# Fitting a helical minibinder to an rRNA methyltransferase

A tryptophan on a beta strand offers a binder two things at once: a broad ring to lean against and a nitrogen that can donate a hydrogen bond. Such a residue was the landmark of our site, on an rRNA adenine methyltransferase from a Chloroflexota bacterium. Every structure and every effect on binding described here came from a computational prediction, and none was measured.

Here was the target: MWAPYQATTYRAALAMLQAGWHVLDIGAGDLRFARQAAALGCRVTAVEIQPGLAAGPPQGVTVIAADAREWPFPPGIDAAVLLMRHCAFYPLVVRKLRQGGCPRLITNARWGLHVECVPLGPGEPFGAVSIGWWACVRCGEAGFQPGDPDALTASVMEHVSNVEGCPACSS

And here was the starting minibinder, 75 residues long: NEIEEIREELKKKFKQVLKELKEKASGKDENLVKTLDKIEDFMFVRGNIFENFDVADSIRAYDMLEALQKALERL

In silico complex, binder last:
Amino acid sequence: MWAPYQATTYRAALAMLQAGWHVLDIGAGDLRFARQAAALGCRVTAVEIQPGLAAGPPQGVTVIAADAREWPFPPGIDAAVLLMRHCAFYPLVVRKLRQGGCPRLITNARWGLHVECVPLGPGEPFGAVSIGWWACVRCGEAGFQPGDPDALTASVMEHVSNVEGCPACSS
Amino acid sequence: NEIEEIREELKKKFKQVLKELKEKASGKDENLVKTLDKIEDFMFVRGNIFENFDVADSIRAYDMLEALQKALERL
């Protein structure tokens, strides 16, 4: 992990939140992100296996000392946040969020540094992507579909298709 | 300058990965070679992501490089 990008990561993720949302902060660490999300007017549930104990939870933050892989996610999550690069349990997080009806995941787990908002409804079928960047909703794998060279535009180069049934999942 | 060093390193790595992908595709899938040529042109000439290169550009460039390196491993 390259430390100079941490402030950019938090800023990008915070920009995707709306006041009044119930936010699930997965792997909340020292609660730096959760505090800022609460300051924006969100109600935050912060899941961290080893939370700090020096003071009580910040206002607007409920702290759950648990392993996010084991703890059942609450209903009514408007946005989940997973800021763990190359998170090995990303597919488990997505399954649990989908089961609970969470509409979106704010994460950098599918990309090395990029923070994005992943819609958790069904992804576009991988076979329907004719050209461009893609990232799998279910497993977090990313790639590029080379397609027809004459179809490659600036718009295609900047777009990422959220897919289901990618080559890594189907193999 | 740290961002300048990152820019030059990424530029070099992109050129190498694209060269290797084109070499593996050549004689087998000429449409892929043409697509890779257009990606390279977009990145270095027409769209030139390395011109006025900042932190946001470096994030996008690292992620694109990772995706292309994985594509190379699959060929």
């Amino acid at each position: 992990m390259w430390a100079p990008y941490q402030a950019t990561t938090y800023r990008a993720a915070l920009a995707m939140l709306q006041a009044g949302w119930h936010v699930l902060d997965i792997g909340a660490g020292d609660l730096r992100f959760a505090r800022q999300a609460a300051a924006l007017g969100c109600r935050v549930t912060a899941v961290e296996i080893q939370p700090g104990l020096a003071a009580g939870p910040p206002q607007g933050v409920t702290v759950i000392a648990a392993d996010a892989r084991e703890w059942p996610f609450p209903p009514g999550i408007d946005a989940a946040v997973l800021l763990m690069r190359h998170c090995a349990f990303y597919p488990l997080v997505v399954r649990k969020l989908r089961q609970g009806g969470c509409p979106r995941l704010i994460t950098n787990a599918r990309w090395g540094l990029h923070v994005e908002c992943v819609p958790l409804g069904p992804g576009e079928p991988f076979g329907a992507v004719s050209i461009g960047w893609w990232a799998c909703v279910r497993c977090g794998e990313a790639g590029f579909q080379p397609g027809d060279p004459d179809a490659l535009t600036a718009s295609v180069m900047e777009h990422v298709s959220n897919v289901e049934g990618c080559p890594a999942c189907s193999s | 300058n740290e961002i300048e060093e990152i820019r030059e390193e990424l530029k070099k790595k992109f050129k190498q990965v694209l060269k290797e992908l084109k070499e593996k595709a050549s004689g087998k899938d000429e449409n892929l070679v043409k697509t890779l040529d257009k990606i390279e042109d977009f990145m270095f000439v027409r769209g030139n992501i390395f011109e006025n290169f900042d932190v946001a550009d470096s994030i996008r460039a690292y992620d694109m490089l990772e995706a292309l390196q994985k594509a190379l491993e699959r060929l």

That tryptophan was the target's W133. The binder's third helix lay across it and the loop from W111 to H114, reaching Y5 near the target's amino terminus. The second helix faced a stretch of the target from F144 to M157. A script chose the swaps, and each design was built on the best so far, the current lead, and compared with it.

## Along the second and third helices

The first design carried N31E/K34R/I59Y. The binder's N31 had only grazed the target's P149, K34 had rested against that proline, and I59 had touched the target's Y5, L113 and H114. This design came out ahead in the prediction and became the current lead.

Y59 kept L113 and H114 while reaching the target's W2 and T8, and E31 and R34 both lay against P149. The larger ring may have bridged the loop and the amino terminus better, though any of the swaps could have contributed.

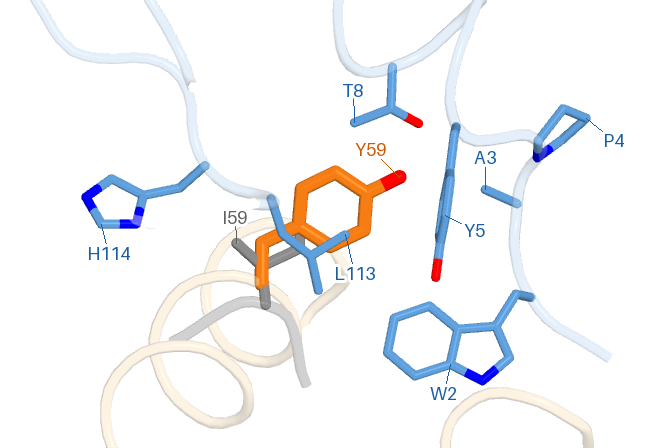
I59Y, with the old side chain in gray, the new one in orange, and target residues including W2, T8, L113 and H114 in blue. Each close-up shows one of several predicted models, with close polar atoms joined by dashes; the discussion ignores those that don't recur across predictions.

Next came I6R/F42M/Y59T, one swap in each helix. On the target, I6 had touched W2, F42 had covered A154 and M157, and Y59 had spanned W2, T8, L113 and H114. Predicted affinity decreased sharply, and the swaps were dropped. The binder could not be placed reliably, so lost hydrophobic packing was only a plausible explanation.

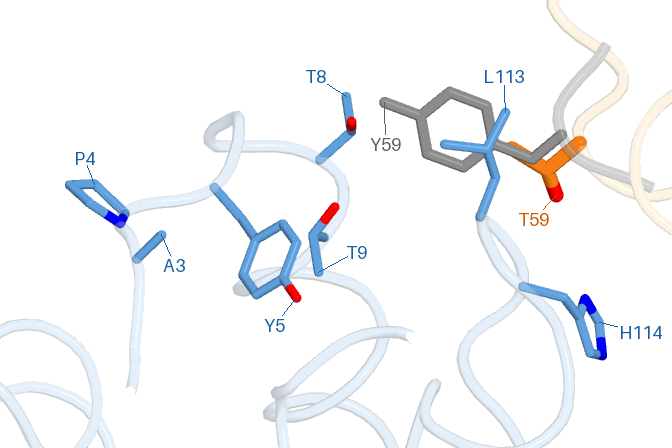
Y59T near the target's Y5, T8, L113 and H114.

A67V enlarged a third-helix alanine that sat against the target's W133. The calculation favored it, and it was carried forward. Valine kept the tryptophan and added the target's A142 and G143, suggesting that its extra methyl groups filled spare room over the strands.

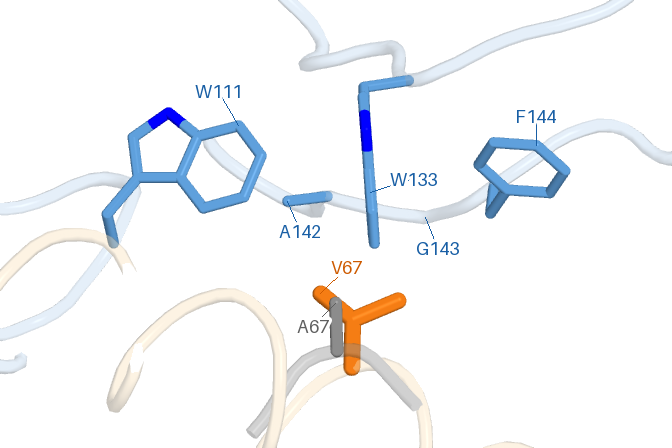
A67V beside the target's W133, A142 and G143.

F42S/M64L changed the phenylalanine lying across the target's L152, T153, A154 and M157, along with a methionine on W133. The pair was strongly disfavored by the calculation and was discarded. No dependable binding geometry emerged. Serine probably could not replace the ring's broad surface, although the leucine may also have hurt.

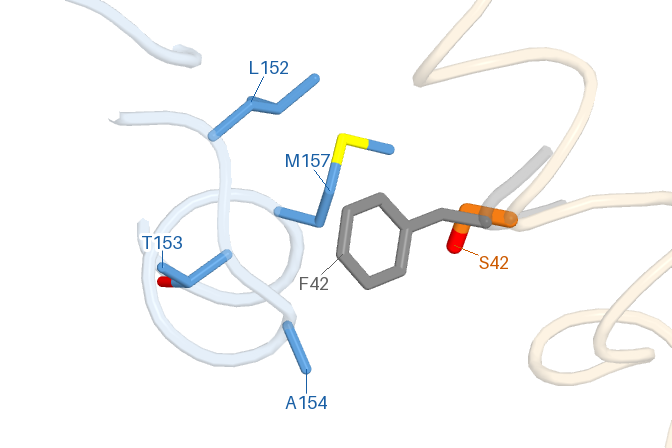
F42S, overlaid on the earlier design's pose, with the target's L152, T153, A154 and M157.

K70V replaced a third-helix lysine that made a salt bridge to the target's E141 and a hydrogen bond to the backbone of A142. Predicted affinity hardly moved, and the lysine stayed. Valine made no lasting contact, so those polar interactions seemed to be worth little, as often happens where water competes for them.

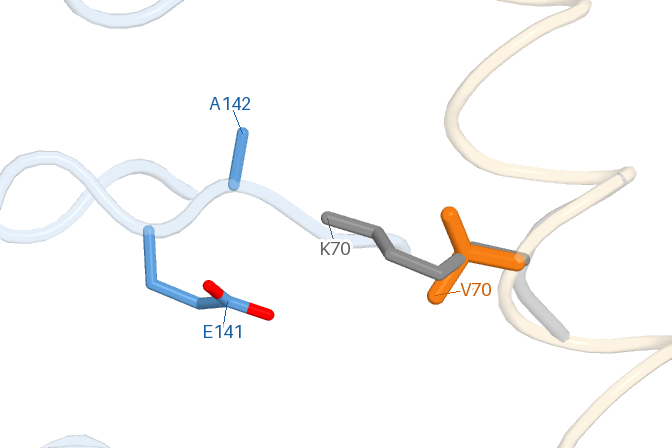
K70V opposite the target's E141 and A142.

F42M/Y59T/K70H revisited three positions. F42 had covered the target patch around M157, Y59 had joined the target's Y5 and T8 to L113 and H114, and K70 had paired with E141. The design came out far behind in the prediction, and the current lead stood.

M42 touched the same residues as the phenylalanine, and H70 met the target's W111 and hydrogen-bonded to E141, but T59 retained only H114. Since position 70 had tolerated a change, losing one or both aromatic rings was the likelier cause.

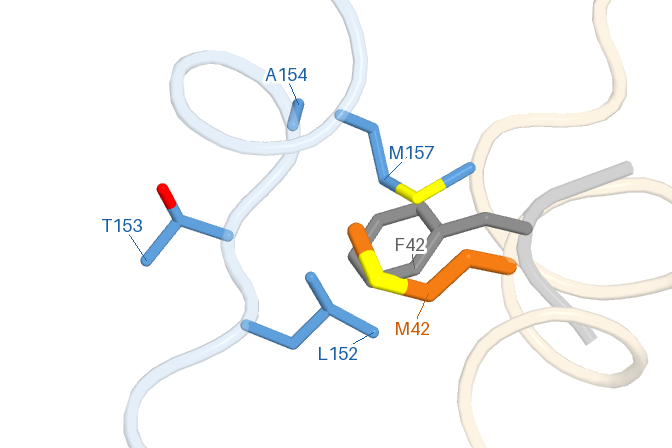
F42M against the target's L152, T153, A154 and M157.

## The P146 loop and the W133 surface

L32R put a charge in place of a second-helix leucine that rested on the target's P146. It was predicted to destabilize the complex severely and was not kept. There was no trustworthy placement to inspect, but a long, charged side chain presumably made a poor partner for the nonpolar proline ring.

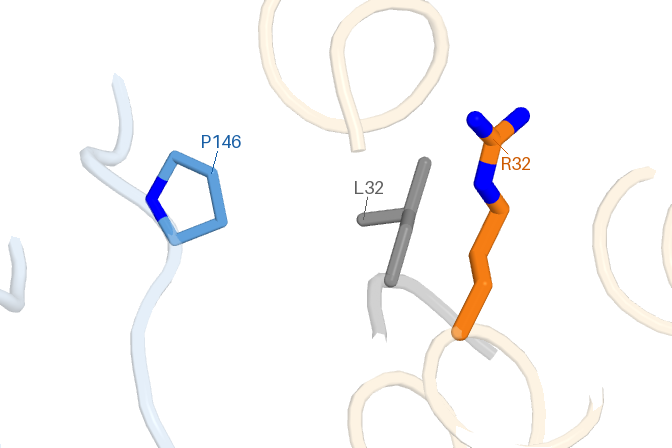
L32R next to the target's P146.

M64R brought the same charge to the third helix, where methionine had leaned on the target's W133. Predicted affinity increased, making this the current lead.

Arginine still lay on the tryptophan, and it also hydrogen-bonded to the target's backbone at M157 and E158, while the binder's L68 regained contact with W133. Arginine can pack with its stem and donate hydrogen bonds with its tip, and this spot apparently had a use for both.

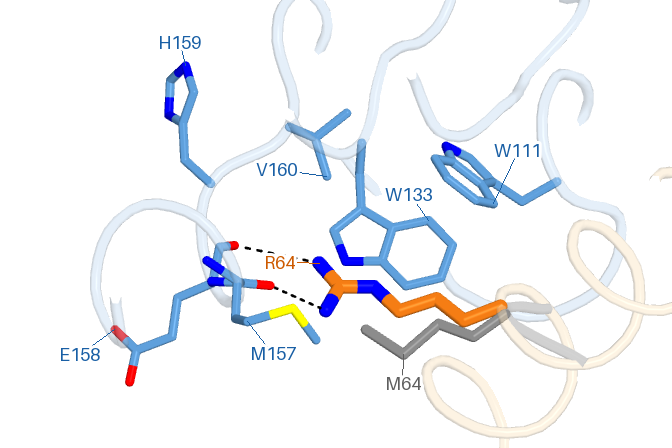
M64R among the target's W133, M157 and E158.

E31F/R64A replaced that arginine, with its ring contact and backbone bonds, and a glutamate that touched the target's P149 close to the like-charged D148. The calculation disfavored this heavily, so neither swap survived. F31 still met P149 and A64 still met W133, but the backbone bonds vanished, as did L68's contact. Those losses probably outweighed any relief of charge repulsion, though F31 could have carried its own cost.

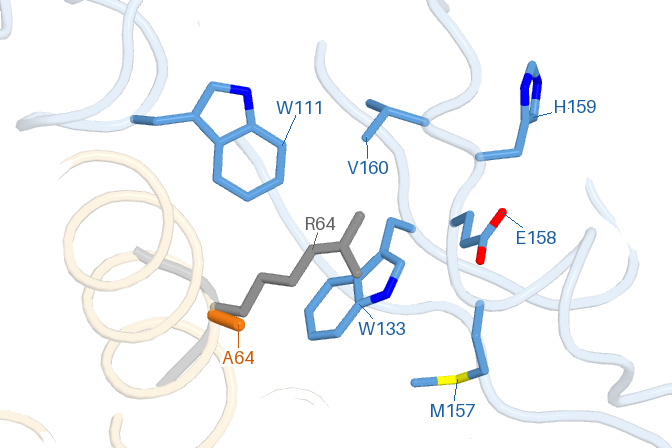
R64A with the target's W133, M157 and E158.

L32M exchanged the leucine on the target's P146 for another nonpolar residue. It came out behind in the prediction, and leucine remained. Methionine still reached P146, as the binder's T35 now did, while E31 lost the target's P149. Perhaps the branched shape of leucine mattered as well as its greasiness.

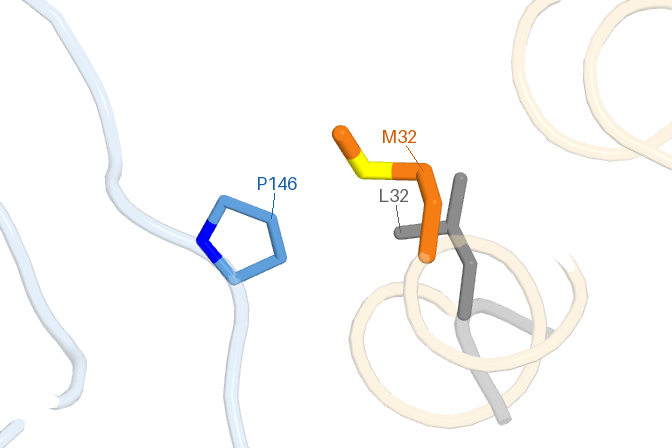
L32M alongside the target's P146.

## Between the strands and the amino terminus

I39V/Y59N/Y62M shrank three side chains. On the target, I39 had touched F144 and M157, Y62 had touched W2 and L113, and Y59 had covered P4, T8, L113 and H114 while bonding to Y5's backbone. The prediction was essentially level, and the current lead was retained.

N59 kept only L113 and H114, M62 kept L113, and V39 added the target's L152. Tyrosine at 59 thus appeared replaceable, at least in this company, where gains and losses may have cancelled.

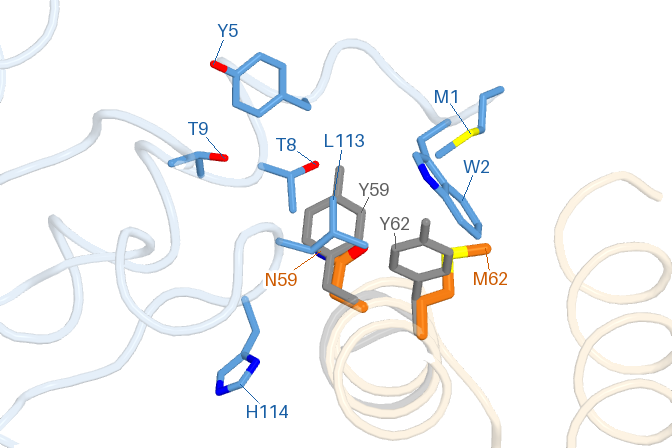
Y59N/Y62M near the target's W2, Y5, L113 and H114.

L32D/R64L/L68V altered the leucine on the target's P146 and two residues on W133, including the backbone-bonding arginine. Predicted affinity decreased steeply, and the design was set aside. The binder found no convincing position. A charge beside the proline and the loss of arginine's bonds were both reasonable suspects, but their effects could not be separated from that of L68V.

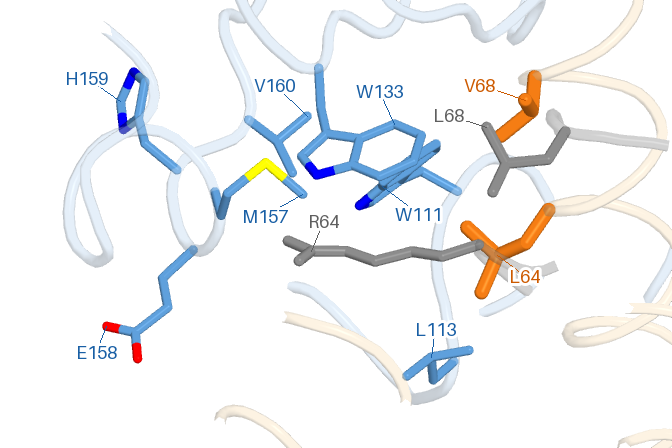
R64L/L68V around the target's W133, M157 and E158.

Y62F removed the hydroxyl from a ring lying against the target's W2 and L113. The calculation showed no real preference, so the swap was not adopted. Phenylalanine held both contacts and also reached the target's M1, which suggested that the hydroxyl contributed little.

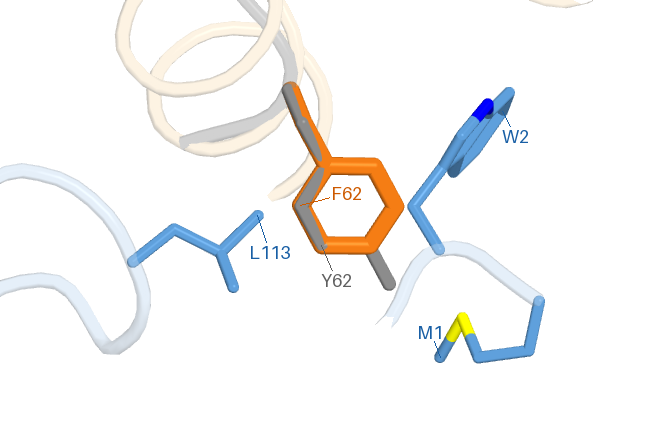
Y62F beside the target's M1, W2 and L113.

V55E/Y62M changed that same tyrosine on W2 and L113, together with a third-helix valine that touched the target's Y5 and T8. The pair was predicted to stabilize the complex, and both swaps entered the current lead.

E55 preserved the valine's contacts and added a hydrogen bond to T8. M62 kept both of the tyrosine's partners, and the binder's I6 picked up W2. A carboxylate suits a threonine neighbor, so the new bond was an attractive explanation, but neither swap was tested alone.

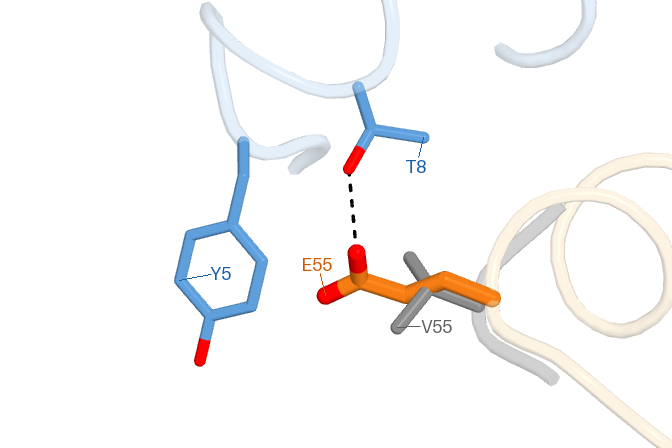
V55E facing the target's Y5 and T8.

## The surfaces around M157 and Y5

F42Y added a hydroxyl to the ring covering the target's L152, T153, A154 and M157. Predicted affinity stayed about the same, and phenylalanine was kept. Tyrosine covered the same patch, consistent with the aromatic ring doing the work in either case.

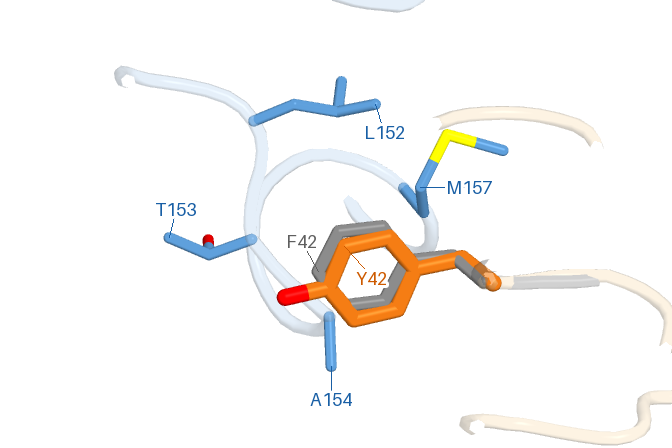
F42Y over the target's L152, T153, A154 and M157.

E2F replaced a first-helix glutamate that hydrogen-bonded to the target's Y5. This design roughly tied with the current lead in the prediction and went no further. Phenylalanine found no consistent partner, so the original bond was probably dispensable.

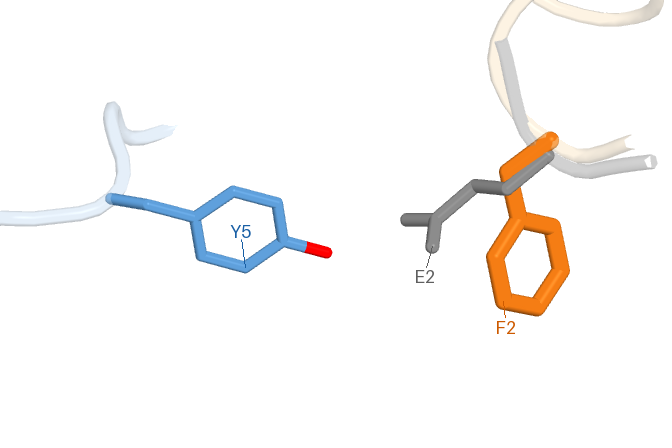
E2F near the target's Y5.

In T35V/Y59N/V67A, the outgoing threonine had hydrogen-bonded to the target's G147 backbone. The tyrosine had bridged the target's amino-terminal region to L113 and H114, and the valine had nestled among W111, W133, A142 and G143. The combination was disfavored by the calculation and left behind.

V35 touched the target's F144 and P149 but lacked the hydrogen bond, N59 held only the loop, and A67 merely brushed W133. The binder's R74 also lost its salt bridge to E141. Undoing the earlier gain at 67 likely explained part of the result.

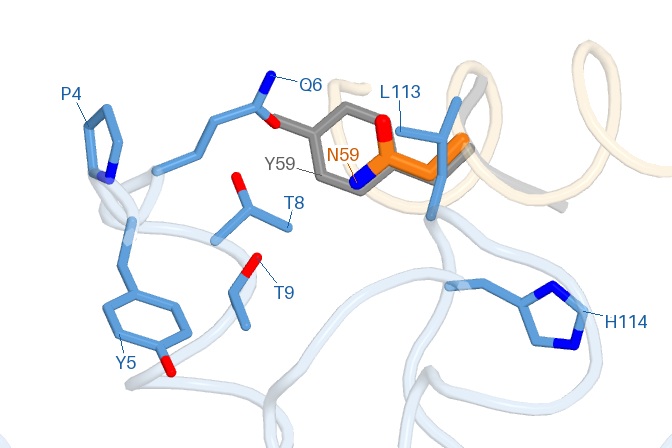
Y59N among the target's P4, Y5, T8, L113 and H114.

M43Y/M62L/R64I changed a second-helix methionine that skimmed the target's M157, the methionine on W2 and L113, and the arginine linking W133 to the nearby backbone. It fell far behind in the prediction and was rejected.

Y43 packed against W133 and M157 and hydrogen-bonded to the tryptophan, while L62 kept the same neighbors. However, I64 made no backbone bonds, and the binder's L32 and T35 lost their hold on P146 and G147. Losing arginine may have been costly, and the bulky tyrosine may have nudged the second helix aside.

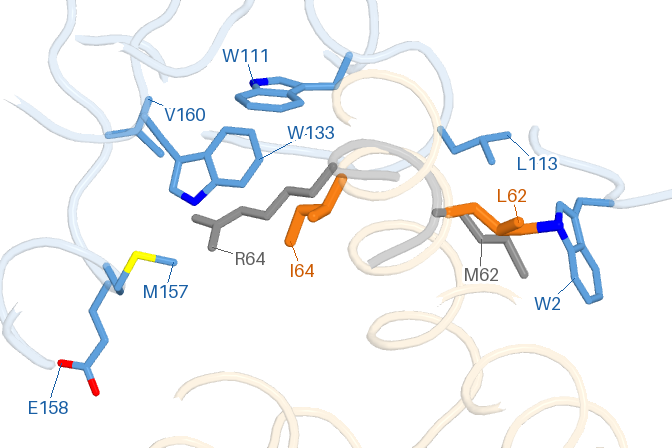
M62L/R64I with the target's W2, L113, W133, M157 and E158.

## The interface as a whole

The best design overall was the one produced by V55E/Y62M. It carried N31E/K34R/V55E/I59Y/Y62M/M64R/A67V and came out far ahead of the start, with a confidently predicted interface.

Its sequence was: NEIEEIREELKKKFKQVLKELKEKASGKDEELVRTLDKIEDFMFVRGNIFENFDEADSYRAMDRLEVLQKALERL

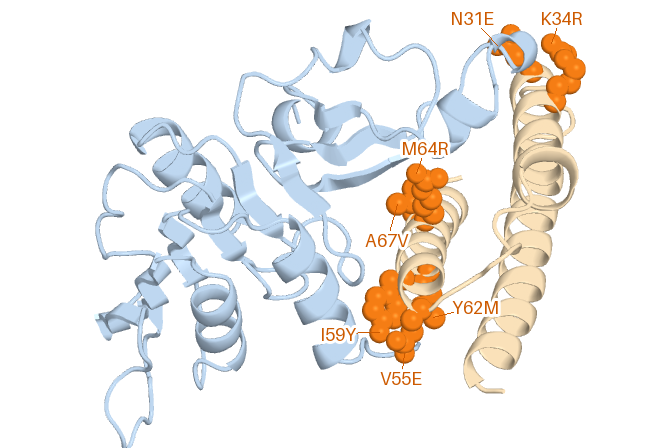
The final complex, with the target in pale blue, the binder in pale orange, and side chains that differ from the start as orange spheres.

So what did this target want? The clearest predicted preferences lay around its W133: a valine at binder position 67 to fill the space over the strands, and an arginine at 64 to cover the ring while bonding to the backbone of M157 and E158. On the second helix, the predictions favored leucine at 32 against the target's P146 and, less directly, an aromatic ring at 42 over the M157 patch.

Toward the target's amino terminus, the favored combination was glutamate at 55, tyrosine at 59 and methionine at 62, although each arrived with other swaps and 62 also accepted aromatic rings. The binder's D63, bonded to the target's L113 and H114, was never varied, so its importance remained untested.

The polar contacts at binder positions 2 and 70 could be given up at little predicted cost. The designs to avoid, by these calculations, were those that put a charge at 32, took the ring from 42, or replaced the arginine at 64 with a side chain that could only pack.